Design review of a nanobody against a bacterial DUF1858 domain

The nanobody covered a surface of short helices and loops on a bacterial DUF1858 domain-containing protein, where a leucine and methionines lay among acidic and polar side chains. All structures and outcomes here are predictions, with no measured affinities behind them.

Target: MQEPGETQPETSGTNKVNITKEMTTGEVTEKYPATREVFSKHFGKSCFDCPAFGTEDVNLACMMHNTDVEMFVSELIEAAQKELDSKAS

Starting nanobody: QVQLQESGGGLVQAGGSLRLSCAASGSTFNIAAMGWYRQAPGKEREFVATILSRGNTDYADSVKGRFTISRDNAKNTVYLQMNSLKPEDTAVYYCAVYSRRYPGSTGYYQYWGQGTQVTVSS

This is the structural model for those sequences.
């Protein structure tokens, strides 16, 4: 009788956040719900009520909102990583 | 290259309305989005509204419910209907256009108009 193998899907090396500026705002917020706070902070609290939200890539969204895309993606990754880390605990 | 021509600015009393227009010409085939921005003296330029080529709109919190962005795709023209104007809306309003570098690209060229003054008196 074999002992069940340990599964360790939540290591930081194997469960890294994947966010790039080429992804749509919808893909990012659907995959990483914690990123919604970052969108609200930079794009405004009511950005989720707008018909355009979710359909444009992060790069265009940042350009349209006068937001530095590299800083914004860094904040998205940080928020998503915190959420993943809290679940792995 | 894309060239932008803005019109419709002016002086209006608080509570009044204005309609801005911005016509794009030149290499307009790959326009992905058009928008309006504003800059008041001593402040950074801020986002007002955008419209995607597919028609989806987005607004700054401060103008939602008062301003309406629209476009005429055949004329490559974007409009901003500004209602219930407040002195705080006083600024130079700039049109912007976002053109894909090639079809399907997530890389963009950004083009700016020269600006049109909107002054709202109390």

Numbering runs sequentially along each chain, without an antibody scheme. At the start, the binder's CDR3 lay against target D57, L60 and M63, its CDR2 covered target C50, P51, A52 and M64, and its framework reached target S46, M64 and H65. Each candidate was a set of binder edits made on the running best and compared with it.

1. T106S+Q110L made the modelled interaction much weaker. In CDR3, T106 had rested against target E22 and D57 and bonded through its backbone to N59, while Q110 only grazed target M63. The edits removed a methyl group and a polar amide, but no reliable pose emerged to show which mattered.

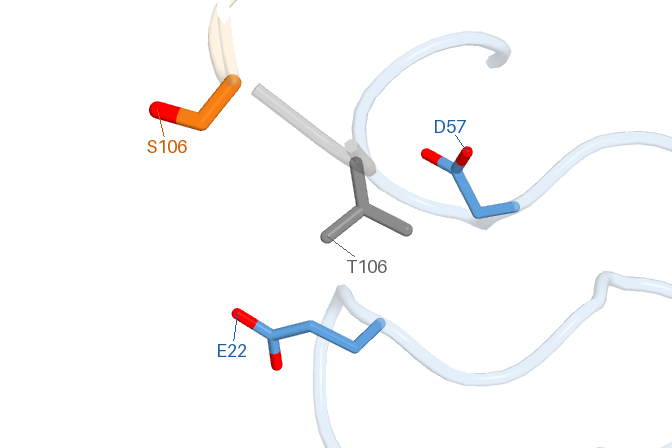
T106S laid onto the earlier design's pose near target E22 and D57, with the old side chain gray, the new one orange and target residues blue. The close-ups each come from a single predicted structure, whose polar contacts are dashed; the text follows the consensus of the predictions, so the two can differ.

2. With A33K+Q110N, the modelled interaction weakened sharply. A33, in CDR1, had sat at the edge of target L60 and M64, where a long, charged lysine may have been hard to accommodate. Asparagine also shortened the reach of position 110 toward target M63. Without a dependable pose, both explanations remained inferences.

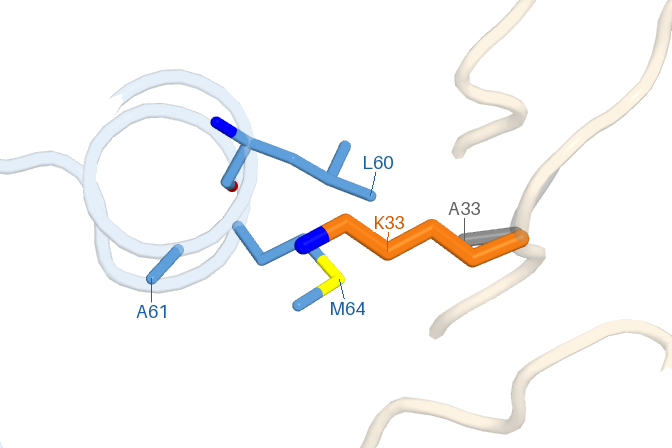
A33K laid onto the earlier design's pose, with target L60, A61 and M64.

3. T106N+Y108W left the modelled interaction far weaker. Binder Y108 had hydrogen-bonded to target D57 while lying against L60 and M63. Tryptophan is bulkier and lacks the hydroxyl, so it may have fitted poorly, although nearby T106 changed too and the complex could not be placed with confidence.

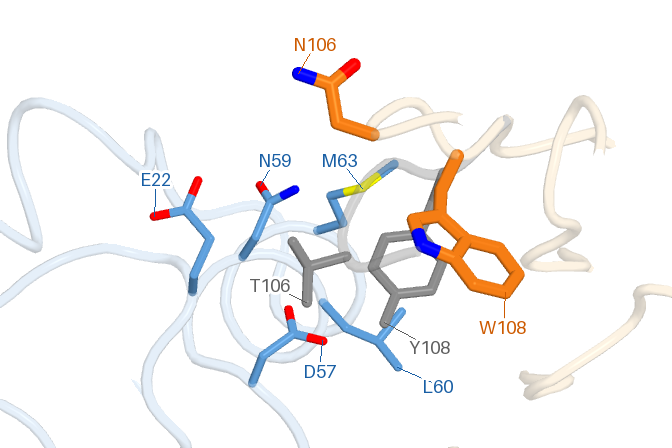
Y108W and T106N laid onto the earlier design's pose, with target E22, D57, N59, L60 and M63.

4. L52R+N56D strengthened the modelled interaction and became the running best. In CDR2, R52 kept the leucine's contacts with target A52 and M64 and added a salt bridge to E56, its long stem and charged tip plausibly suiting this mixed patch. D56 stayed against target P51 and A52 but lost the hydrogen bond to P51's backbone. Binder K64 traded its bonds to target S46 for a salt bridge with D49, and binder T57 lost its backbone bond to target A52.

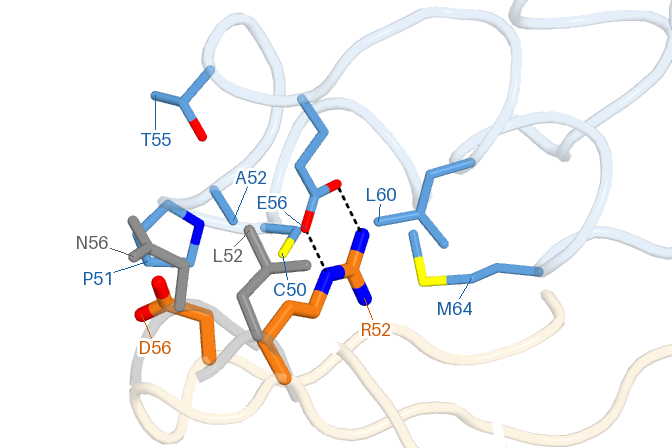
L52R and N56D, with target C50, P51, A52, E56 and M64.

5. After T50V+Y59F+Y98I, the modelled interaction was much weaker, with no trustworthy pose. Binder T50 had touched target M64, and Y59 had only brushed S46. In CDR3, Y98 had covered target L60, M63 and M64 and bonded to M63's backbone. Aromatic rings pair well with methionine, so losing this one was a possible cause, though not an isolated one.

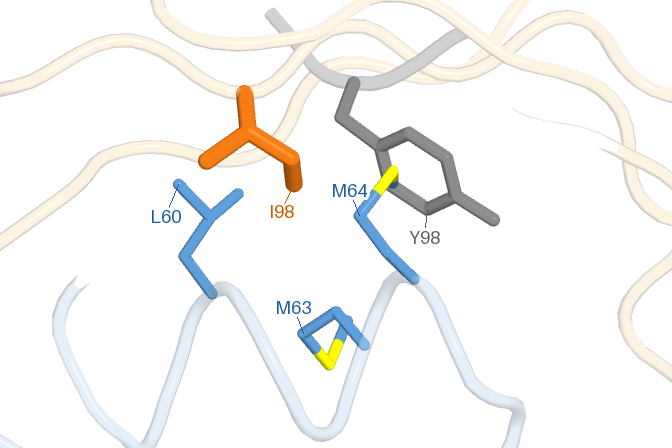
Y98I, with target L60, M63 and M64.

6. S53I+Y98F+T106S gave a stronger modelled interaction, and all three edits were carried forward. F98 stayed on target M63 and M64 without the tyrosine's hydrogen bond or L60 contact, suggesting that the ring mattered more than the hydroxyl. S106 kept the backbone bond to target N59, position 53 made no steady contact before or after, and framework R45 gained a hydrogen bond to target N66. These changes did not clearly explain the gain, but T106S, also part of candidate 1, was tolerated here.

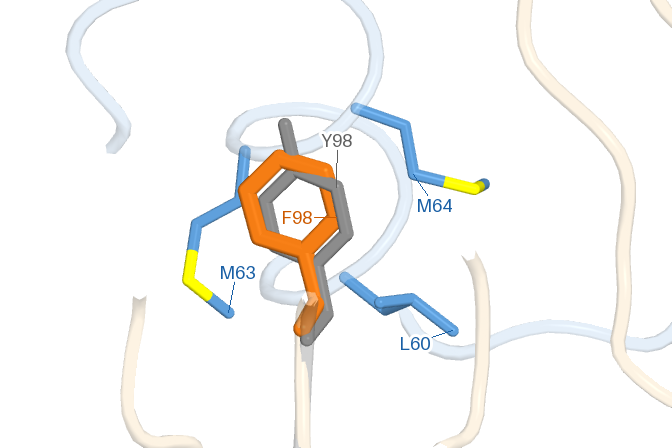
Y98F, with target L60, M63 and M64.

7. R52K+Y59R+Y108F greatly weakened the modelled interaction. Lysine kept the charge that had paired with target E56 but lacked arginine's broad, flat tip, and phenylalanine could not repeat Y108's bond to target D57. Y59R added a charge near target S46. No credible pose was found to separate these effects.

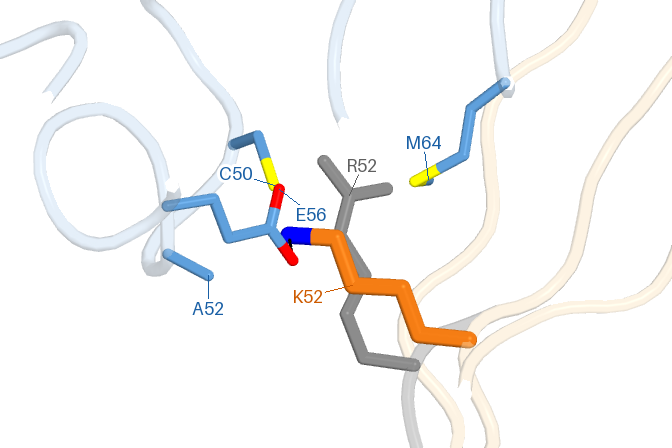
R52K, with target C50, A52, E56 and M64.

8. The candidate with R52Y+S106N had a far weaker modelled interaction. Y52 lay against target C50, A52, E56 and M64 but could not form the salt bridge. N106 kept the backbone bond to target N59, touched E22 and added a hydrogen bond to D57. The added contacts apparently did not make up for the lost charge pair, although N106 may have carried its own cost.

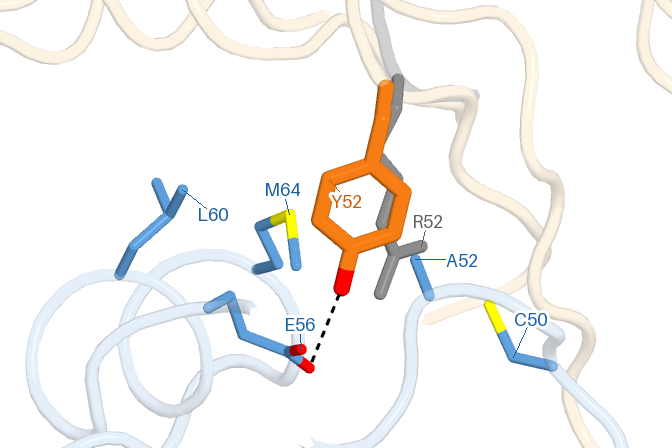
R52Y, with target C50, A52, E56, L60 and M64.

9. Under R52Y+F98W+Y108H, the modelled interaction again became much weaker, and the pose was uncertain. Beyond removing the charge facing target E56, the edits put a larger ring where F98 had met target M63 and M64, and a smaller, more polar one where Y108 had spanned target D57 to M63. Any of these could have disturbed the fit.

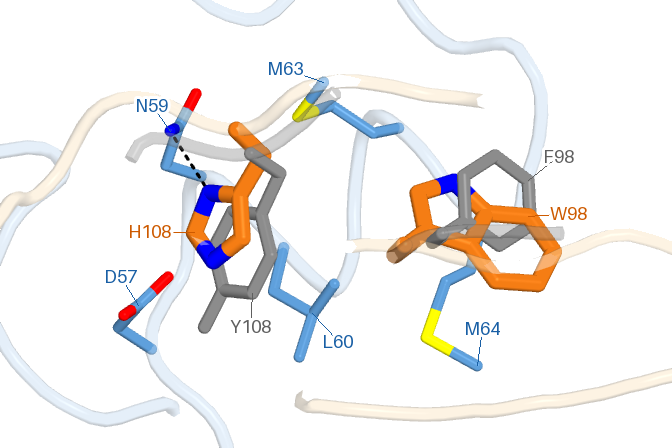
Y108H and F98W, with target D57, N59, L60, M63 and M64.

10. A32L+Q110R made the modelled interaction stronger and took over as the running best. Q110 had by then rested on target M63; R110 kept that contact and added hydrogen bonds to M63's backbone and to N66. In CDR1, L32 only grazed target L60, as alanine had. Binder A33 and T50 eased away from target M64, and R45 lost a bond to N66. Arginine's reach and hydrogen-bond donors seemed the likelier source of the gain, though neither edit was tried alone.

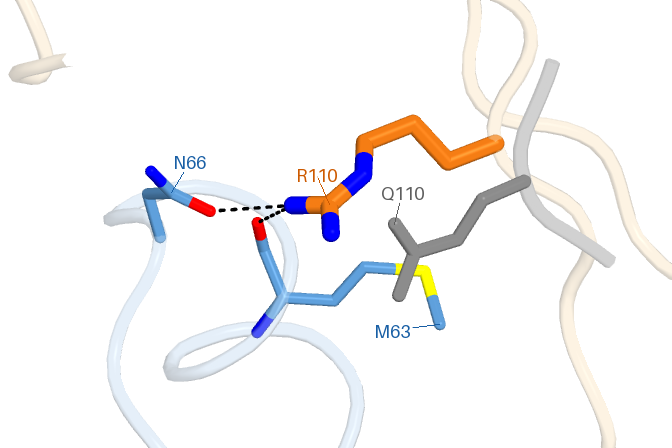
Q110R, with target M63 and N66.

11. T57I+D58W+Y108N produced a much weaker modelled interaction, without a reliable pose. Binder T57 had been marginal, but its CDR2 neighbour D58 had touched target C50 and hydrogen-bonded to H65, a role ill suited to bulky tryptophan. Asparagine at 108 gave up the ring that had covered target L60 and M63.

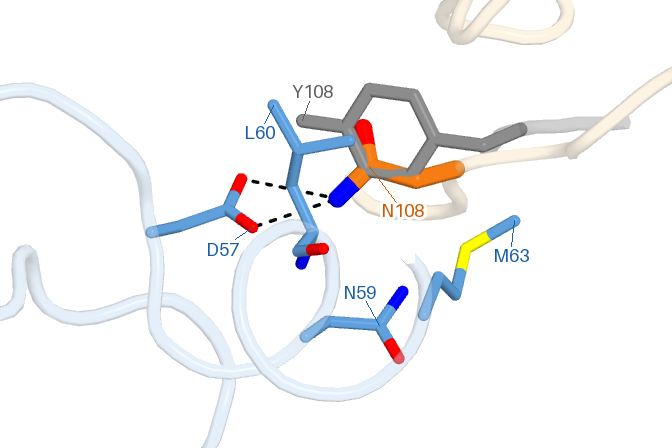
Y108N, with target D57, N59, L60 and M63.

12. With T50V+D56S+R110W, the modelled interaction grew far weaker. Tryptophan was unlikely to reproduce R110's bonds to target M63 and N66, and serine offered less surface than D56 to target P51 and A52. T50, only skimming target M64, lost its hydroxyl as in candidate 5. The pose was too uncertain to assign the loss.

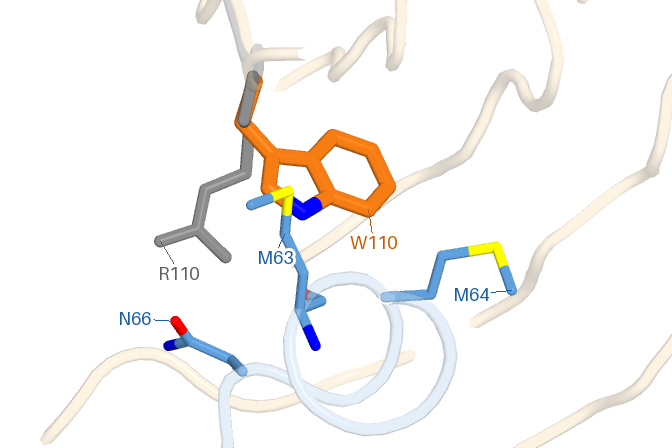
R110W laid onto the earlier design's pose, with target M63, M64 and N66.

13. D58Q+Y108F weakened the modelled interaction substantially. Q58 kept the C50 contact and H65 bond on the target and added a bond to C47's backbone. F108 stayed against target D57, L60 and M63 but lost the D57 hydrogen bond and the N59 contact. This pointed to the missing hydroxyl, though removing the charge at 58 may also have counted.

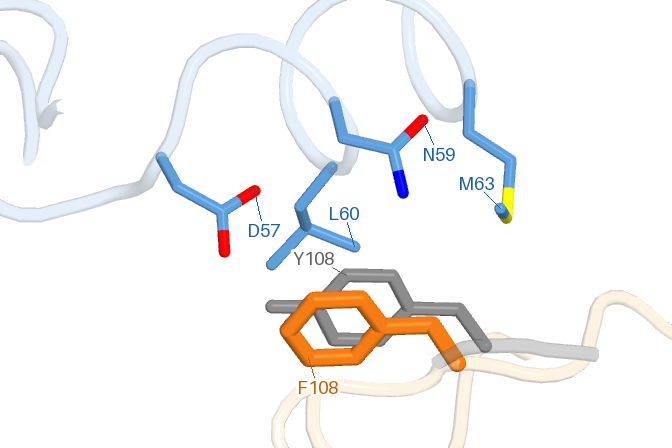
Y108F, with target D57, N59, L60 and M63.

14. F29S+R52L+F98Y, which restored two starting residues, left the modelled interaction much weaker. L52 still touched target A52 and M64, but the E56 salt bridge disappeared, as did binder K64's bridge to target D49 and R110's bond to N66. Y98 regained target L60, and position 29 in CDR1 made no steady contact either way. The result again suggested that nonpolar contact could not replace the charge pairs.

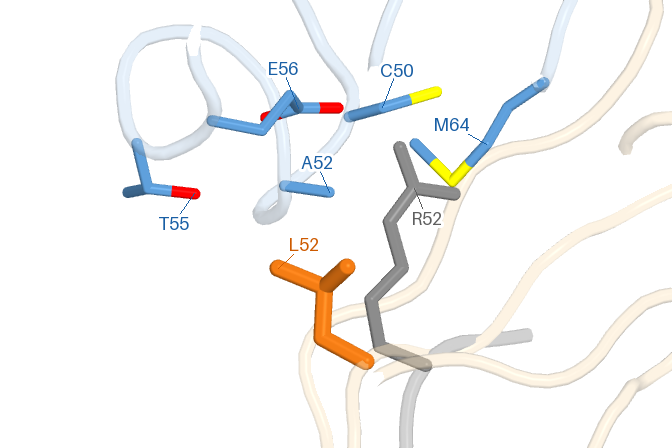
R52L, with target C50, A52, T55, E56 and M64.

15. D58S+Y108V made the modelled interaction weaker, though less drastically. S58 lost the bond to target H65 and scarcely reached C50. V108 kept target L60 and M63 but let go of D57 and N59, and R110 no longer rested against M63. Both new side chains seemed too short for their polar partners; why the loss was milder than with F108 was unclear.

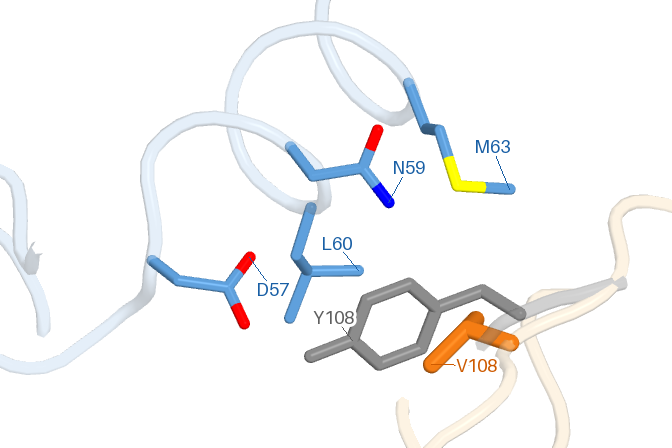
Y108V, with target D57, N59, L60 and M63.

16. Following T57D+D58F, the modelled interaction was far weaker. Binder F58 lay against target C50, M64 and H65 but lost the H65 hydrogen bond, while binder D57 lost the threonine's faint touch on target C50 and P51. R52 left target M64, and D56 left P51 and A52, suggesting that the larger ring or the added charge had displaced CDR2.

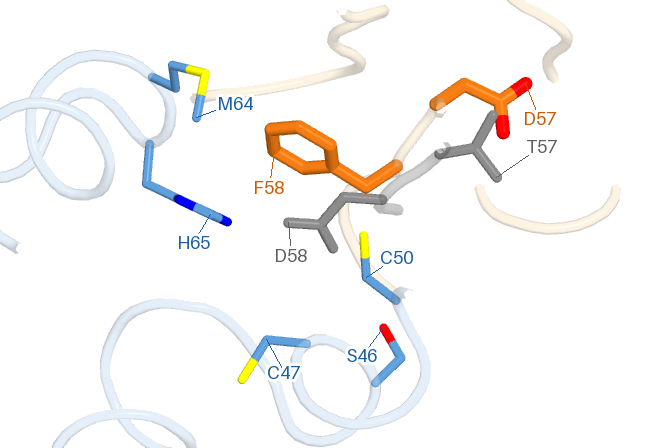
D58F and T57D, with target S46, C47, C50, M64 and H65.

The overall best was candidate 10, carrying A32L+L52R+S53I+N56D+Y98F+T106S+Q110R. Its modelled interaction was far stronger than the starting design's, and its interface was predicted with confidence.

Final nanobody: QVQLQESGGGLVQAGGSLRLSCAASGSTFNILAMGWYRQAPGKEREFVATIRIRGDTDYADSVKGRFTISRDNAKNTVYLQMNSLKPEDTAVYYCAVFSRRYPGSSGYYRYWGQGTQVTVSS

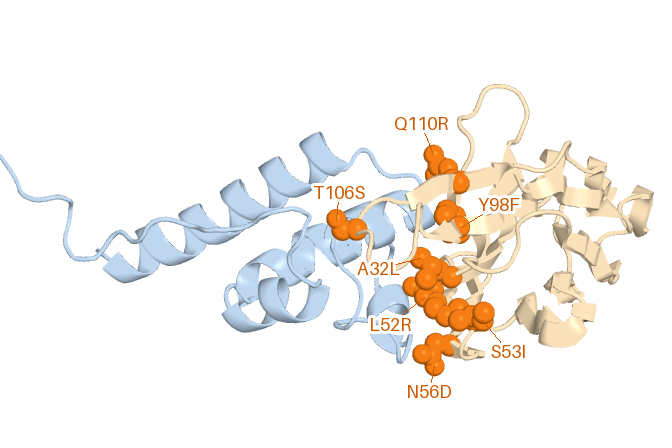
The whole final complex, with the target pale blue, the binder pale orange and side chains that differ from the start as orange spheres.

The predictions favored a binder that covered target L60, M63 and M64 with aromatic rings and met the surrounding polar groups with side chains of suitable reach. That meant phenylalanine at binder 98 on the methionines and tyrosine at 108, bonding to target D57. It also meant arginine at 52 for target E56, aspartate at 58 for H65, and arginine at 110 for M63's backbone and N66. Binder D56 rested on target P51 and A52, while framework Y37, F47, D61 and K64 held target M64, H65, S46 and D49, respectively.

The predictions disfavored every candidate that replaced R52, D58 or Y108, even conservatively, as well as those with tryptophan at 98 or 110, valine at 50 or lysine at 33. Since edits always came in groups, these were patterns rather than isolated effects. The recurring caution was to avoid trading a salt bridge or a hydrogen bond at the polar rim for extra nonpolar contact.